The target is a putative transcription regulator with a helix-turn-helix (HTH) domain, from Acidobacteriota.

Target sequence: MEKMAVKAINKAAYGRLLLRTLPCLIETEEENGRVVAFLEKLDTRGDLTAEEEKLAELLTLLVRQFEDTHYQLGEASPVEALRAFMEFRSLRQRDLIPVFGASSVVSDVLNGKRSISKTHARKLAEFFHASISHFI

Starting minibinder sequence: MNEGMSEEELIEFAAEVIREISAEAGNLKELIRALRKELRKLRREGAHPAILRYIKTFIRPAEAEYERERRRR

The predicted pose of the binder on its target:
Amino acid sequence: MEKMAVKAINKAAYGRLLLRTLPCLIETEEENGRVVAFLEKLDTRGDLTAEEEKLAELLTLLVRQFEDTHYQLGEASPVEALRAFMEFRSLRQRDLIPVFGASSVVSDVLNGKRSISKTHARKLAEFFHASISHFI
Amino acid sequence: MNEGMSEEELIEFAAEVIREISAEAGNLKELIRALRKELRKLRREGAHPAILRYIKTFIRPAEAEYERERRRR
């Protein structure tokens, strides 16, 4: 019996999903591709059952683990990282004045005229709730 | 291809990709999924590492925020 998207899960329905997907740590690109394809199909529907939502959360964690550990890329420069974090939060330069102290300092940093000090990098990490390594 | 582009031009290309996807996403979960899908596509197509790196760098704060939202519930 299929329920609406409610908080409780049906064990039999969840068990059938597990049998179809056989969730395990992802070890290969082919395996990751199959899990991603399954997640994309669920997303396209947009009307997931509670069981599908729970499974999708698990599979998403496994995919992220694989991709973060198997597709290591070089690090963005501190300024590139700052611009990306600002874009994510839709911040303007004025919003960083509390971090840098003055609008001219913010502007100089973003335009590459001034490097990010270790003190400012710590403040940015706190402000964005992110690793200081992005900013040094 | 991205051959011959300066690093600044590559970052602007990546930023435009992010903006296009962000305009279509309805929520944070959908945004993260769409960006990771695009990152996978661009990697398969041989996109310049600077493009891939910038998109991944944008995904990090989005994922951190999504995890914070989930824990507050």

All structures and binding effects here are computed predictions, and experiments might show something different.

## Position 36

Does R36K render the binder less effective at binding the target? Yes, it is predicted to be less effective, so the starting design remains our baseline, the best design so far. Arg36, on the binder's second helix, lies against target Arg64 and forms salt bridges with target Glu67 and Asp68. Lysine keeps none of these contacts. Nearby, binder Arg43 takes over from binder Arg40 in bridging to target Glu67, and binder Arg44 pairs with target Glu40, apparently without making up the loss. Arginine's broad guanidinium group probably spans neighboring acids better than lysine's single amine.

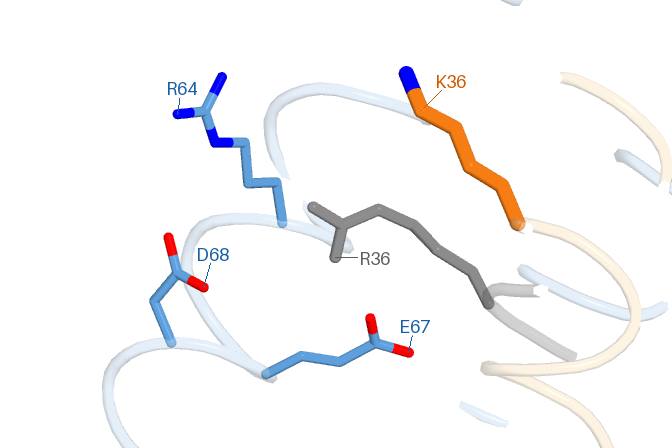
R36K, with the old side chain in gray, the new one in orange, and target Arg64, Glu67 and Asp68 in blue. Each close-up shows one of several predicted models, with close polar atoms joined by dashes; the text follows the consensus of the predictions, so the two can differ.

## Positions 58 and 65

Which direction does binding move with F58L and E65H? Downward, in the prediction, and neither is kept. On the binder's third helix, Phe58 rests against target Glu87 and Phe88, and Glu65 also meets that phenylalanine. Leu58 reaches only target Phe88, while His65 has no lasting partner. The binder shifts, gaining salt bridges to target Glu29 and Glu57 but parting its Tyr54 from target Ala84. Thinner packing around Phe88 may be the cause, though we cannot blame either mutation alone.

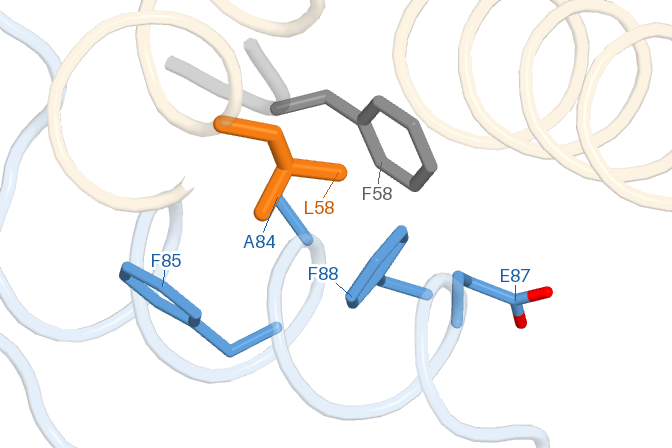
F58L beside target Ala84, Phe85, Glu87 and Phe88.

## Position 54

Does Y54N reduce binding to the target? No, predicted binding holds, and the baseline keeps its tyrosine. The small, polar asparagine gives up the ring's contact with target Ala84, and binder Thr57, a turn along the third helix, loses touch with target Ala81. Tyrosine seems to bring little net benefit over asparagine here.

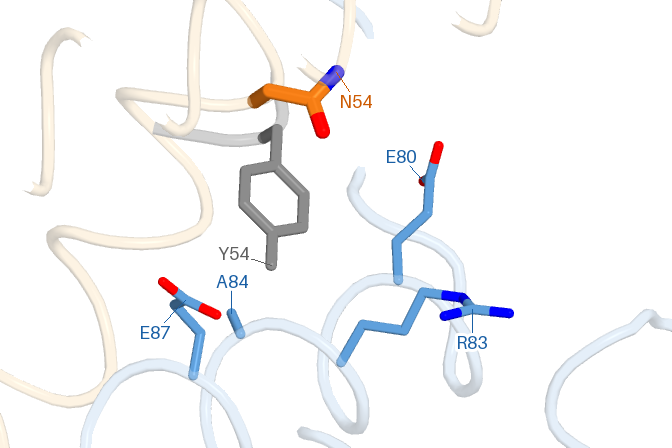
Y54N with target Glu80, Arg83, Ala84 and Glu87.

## Position 19

Would R19K hurt how this binder sticks to the target? No, no real effect is expected, and the baseline stands. Arg19, on the binder's first helix, forms a salt bridge with target Glu87, whereas lysine makes no persistent contact. A long, positive side chain may still attract the acid without pairing with it steadily.

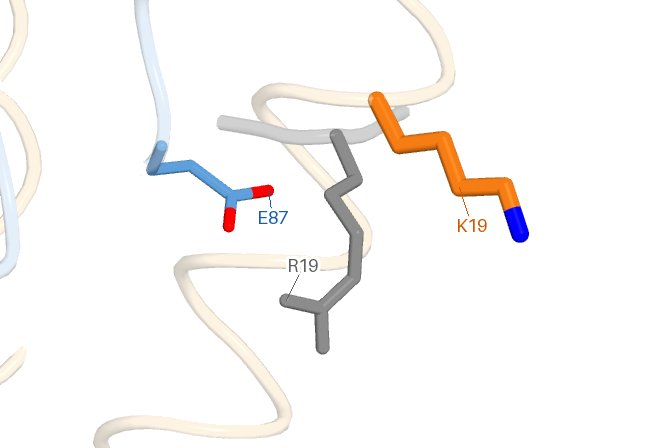
R19K near target Glu87.

## Position 60

True or false: relative to the baseline, R60H would favor binding to the target. False; modelled binding is essentially unaffected, so arginine stays. Histidine at this third-helix position preserves the packing against target His134 but loses the salt bridge to target Glu75. That bridge appears to add little, as is common when water competes for both charges.

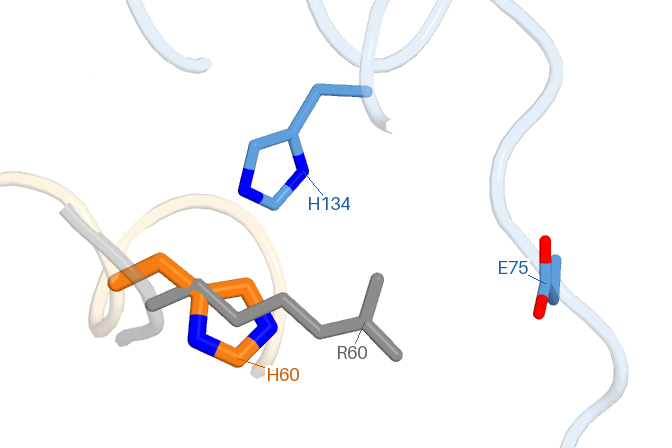
R60H with target Glu75 and His134.

## Position 22

Does S22R make the binder less effective? No, it is predicted to bind more effectively, and this mutant becomes the baseline. Ser22, on the binder's first helix, has no regular contact with the target. Arginine reaches across to hydrogen-bond with the backbone of target Glu87 and Phe88 and to lie against Phe88. Backbone carbonyls near the end of a helix are often free to accept hydrogen bonds, which may explain why a long donor helps in this design.

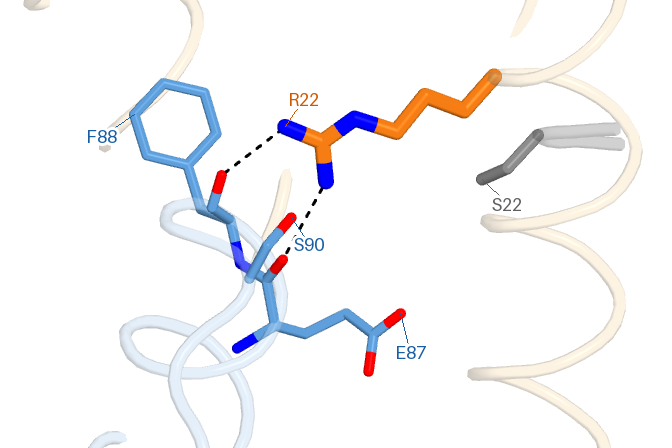
S22R beside target Glu87, Phe88 and Ser90.

## Position 54 again

Which way does binding move with Y54F? Upward, by prediction, and Y54F joins S22R in the baseline. Going into this comparison, binder Tyr54 sits against target Arg83 and Ala84 and hydrogen-bonds to the backbone of Arg83. Phenylalanine keeps the packing and drops the bond. Perhaps stripping water from the hydroxyl costs more than the bond repays. That would also fit the asparagine result, if tyrosine's polar tip cancels the benefit of its ring.

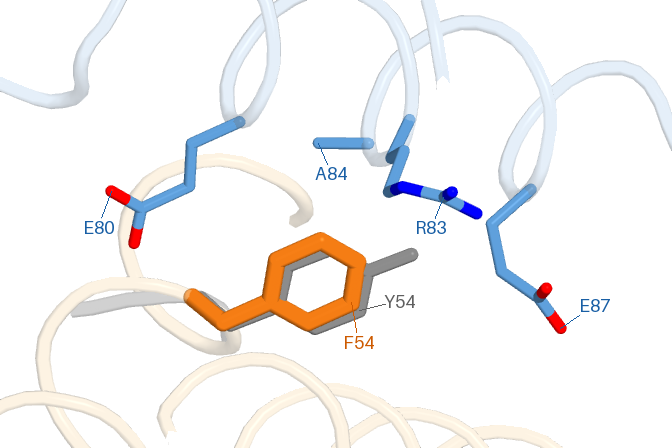
Y54F with target Glu80, Arg83, Ala84 and Glu87.

## Positions 22 and 63

Do R22K and E63Q reduce binding? No, computed binding holds, and the pair is not carried forward. Binder Lys22 retains the backbone hydrogen bonds to target Glu87 and Phe88 and adds a bond to target Ser90. On the binder's third helix, Gln63 removes a negative charge near target Asp68 and hydrogen-bonds to target Arg64. However, binder Arg36 loses its bridge to target Glu67 and sits close to the like charge of target Arg64. Gains and losses may cancel.

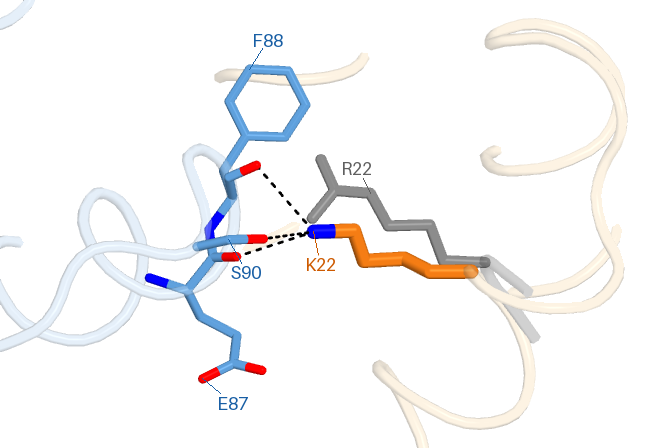
R22K near target Glu87, Phe88 and Ser90.

## Position 19 again

Would R19S hurt the binder's hold on the target? Yes, it is predicted to hurt a great deal, so binder Arg19 stays. In this baseline it both leans on target Glu87 and forms a salt bridge with it, and serine does neither. Recall that lysine also loses the bridge, at no evident cost. Length and positive charge may therefore matter more than a fixed pairing, although the two mutants come from different baselines.

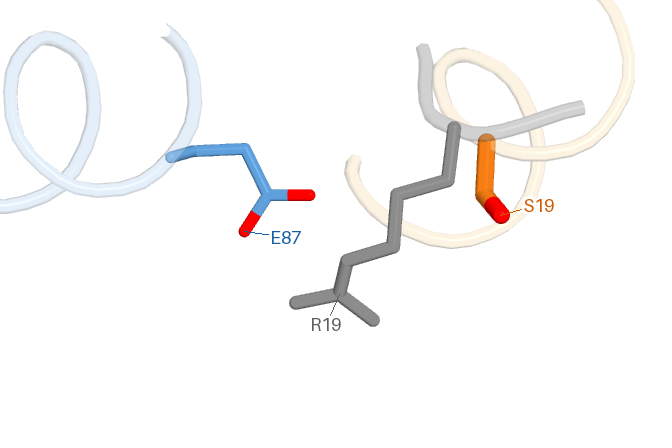
R19S near target Glu87.

## Position 8

True or false: E8D would favor binding over the baseline. False; predicted binding is about the same, and glutamate stays. Glu8, on the binder's first helix, only grazes target Asn111. Aspartate instead forms a salt bridge with target Arg83, while binder Arg22 gains a hydrogen bond to target Ser90. The contacts alone do not explain why these additions bring no benefit.

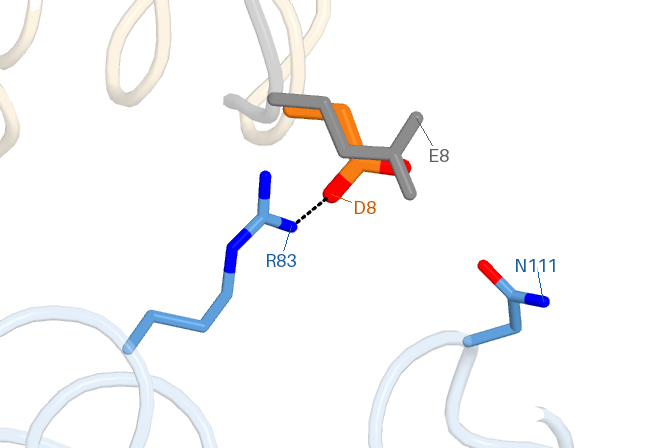
E8D with target Arg83 and Asn111.

## Positions 11 and 53

Do I11K and R53L render the binder less effective? Yes, far less effective in the prediction, and both are dropped. Binder Arg53, on the third helix, lies against target Leu73 and Glu80 and pairs with the latter's charge. Leucine contacts target Leu73 and Glu75 but cannot form a salt bridge. On the binder's first helix, Ile11 merely brushes target Glu80 and Arg83, whereas Lys11 bridges to Glu80. Binder Lys56 also loses its bridge to target Asp68. The new pairing may be a poor substitute for the old ones, but either mutation could be responsible.

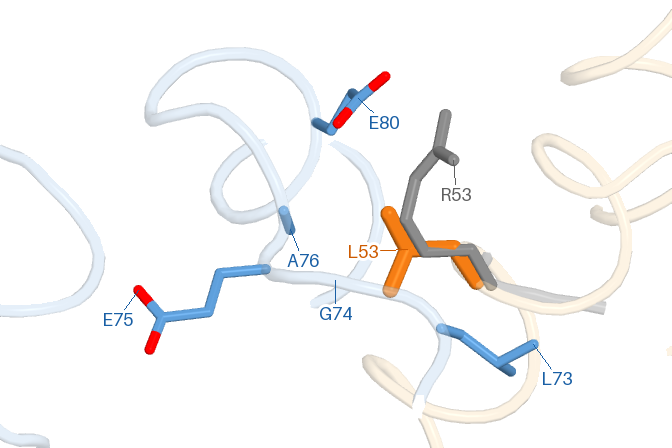
R53L beside target Leu73, Gly74, Glu75, Ala76 and Glu80.

## Position 70

Where does binding go with R70I? Nowhere; the prediction stays flat and the baseline is unchanged. Arg70, near the end of the binder's third helix, makes only glancing contact with target Glu57, and isoleucine finds no stable partner. There is probably little to lose at this edge of the interface.

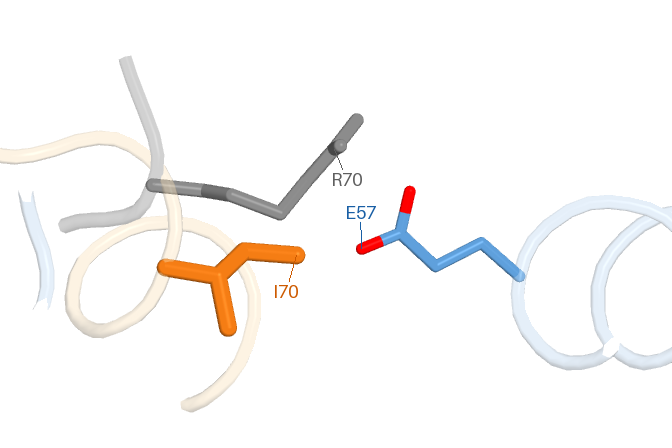
R70I near target Glu57.

## Positions 22 and 56

Do R22H and K56H reduce binding to the target? Yes, they reduce predicted binding, and neither is kept. Binder His22 loses arginine's hydrogen bonds to the backbone of target Glu87 and Phe88, and scarcely reaches Phe88. On the binder's third helix, His56 exchanges lysine's packing and salt bridge with target Asp68 for a hydrogen bond, and touches target Leu73. Histidine is shorter and mostly uncharged, which could matter at either site.

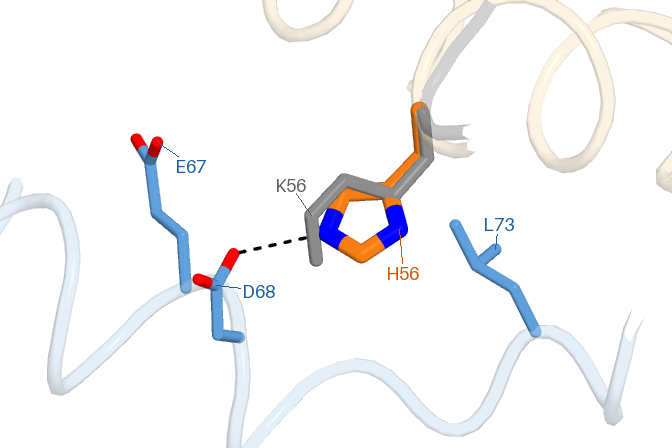
K56H with target Glu67, Asp68 and Leu73.

## Position 67

Would E67Y hurt how the binder sticks? No, it is expected to have no real effect, and the baseline stands. The binder's own Glu67, on its third helix, hardly meets target Arg64, while tyrosine settles against it. Aromatic rings often sit well on arginine, but here that gain may only replace a weak attraction between opposite charges.

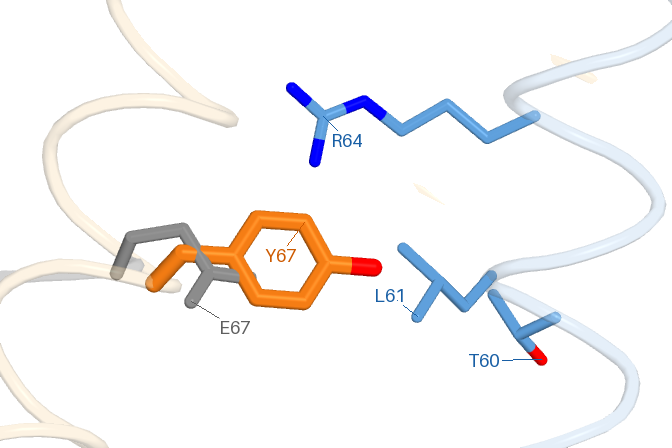
E67Y beside target Thr60, Leu61 and Arg64.

## Positions 49 and 61

True or false: relative to the baseline, P49E with P61I would favor binding. True, according to the prediction, and both enter the baseline. They sit on the binder's third helix. Glu49 rests against target Leu73, where proline makes no consistent contact. Ile61 retains proline's contacts with target Phe85 and Phe88 and adds target Ala84. Isoleucine plausibly covers this nonpolar patch better, and replacing a mid-helix proline may steady the helix. Since the mutations arrive together, the credit belongs to the pair.

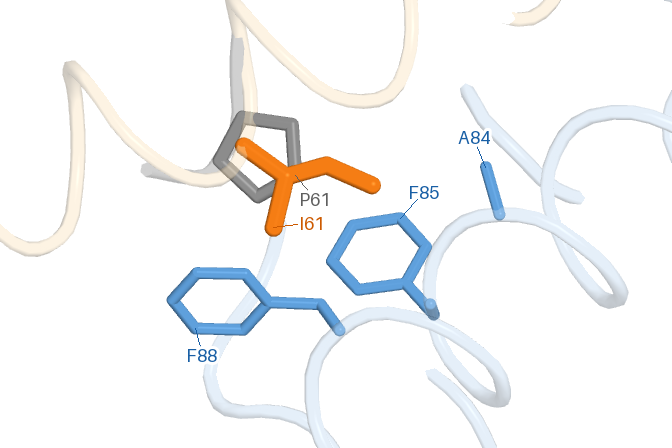
P61I with target Ala84, Phe85 and Phe88.

## Position 6

Does S6T leave the binder less effective? No, it is modelled as equally effective, and serine stays. This position lies in a binder loop, where neither residue keeps in contact with the target, so the extra methyl group presumably has nothing to act on.

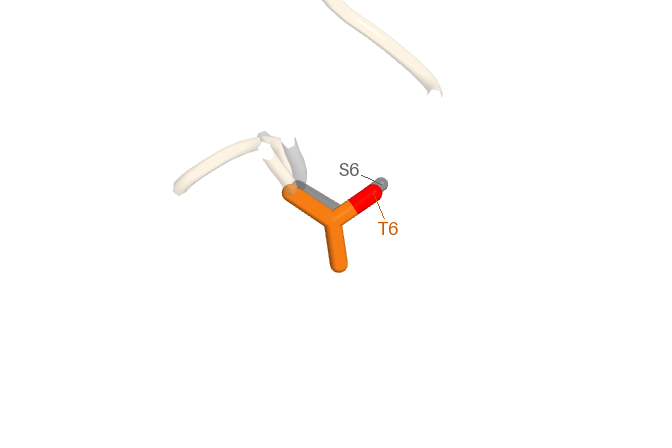
S6T, with no target residue close enough to be drawn.

## Positions 22 and 58

Which direction does binding move with R22A and F58Y? Neither up nor down; predicted binding stays level, and the baseline is retained. Binder Ala22 gives up the hydrogen bonds to the backbone of target Glu87 and Phe88, along with the packing against Phe88. Binder Tyr58 touches these same two residues, just as phenylalanine does. Given the gain from S22R, the contacts do not explain this result. Tyrosine may compensate, or arginine may matter less in the present baseline.

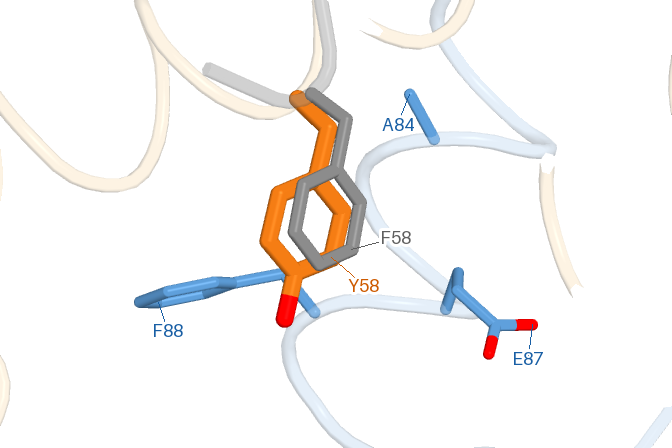
F58Y beside target Ala84, Glu87 and Phe88.

## Position 8 again

Does E8D reduce binding now that the baseline includes P49E and P61I? No, computed binding holds, and the mutation is again left out. As before, a faint contact with target Asn111 gives way to a salt bridge with target Arg83. The same result in two backgrounds suggests that this exchange is worth little.

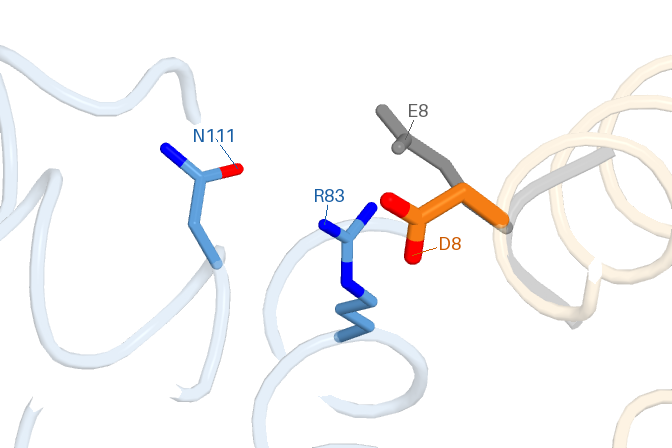
E8D near target Arg83 and Asn111.

## What the predictions favor

The best design carries S22R, P49E, Y54F and P61I. It is predicted to bind far better than the starting design, and its interface is modelled with confidence.

Final sequence: MNEGMSEEELIEFAAEVIREIRAEAGNLKELIRALRKELRKLRREGAHEAILRFIKTFIRIAEAEYERERRRR

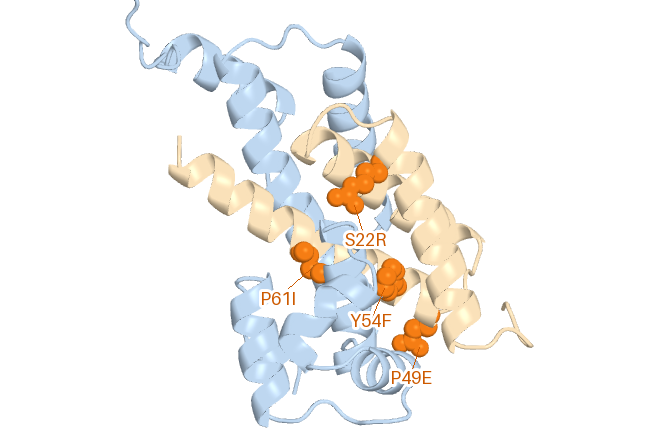
The whole final complex, with the target in pale blue, the binder in pale orange, and the side chains that differ from the start as orange spheres.

The predictions favor nonpolar cover for the target helix bearing Ala84, Phe85 and Phe88. The binder supplies it with a ring lacking a hydroxyl at position 54, an aromatic residue at 58 and isoleucine at 61, supported by Leu28, Thr57 and Ala62. Binder Glu49, Leu52, Arg53 and Lys56 gather around target Leu73, though the benefit of Glu49 and Ile61 is known only jointly.

Around this packing, they favor long, positive side chains facing the target's acids: arginine at binder position 36 for target Glu67 and Asp68, and arginine or lysine at 19 for target Glu87. Binder Arg53 and Lys56 are likewise retained opposite target Glu80 and Asp68. Arginine at binder position 22 reaches the target backbone and improves on serine, although alanine is tolerated alongside F58Y.

Changes at binder positions 6, 8, 60, 67 and 70 make little predicted difference, even when a salt bridge is made or broken. What the predictions disfavor is serine at 19, lysine at 36, and the pairs F58L with E65H, I11K with R53L, and R22H with K56H.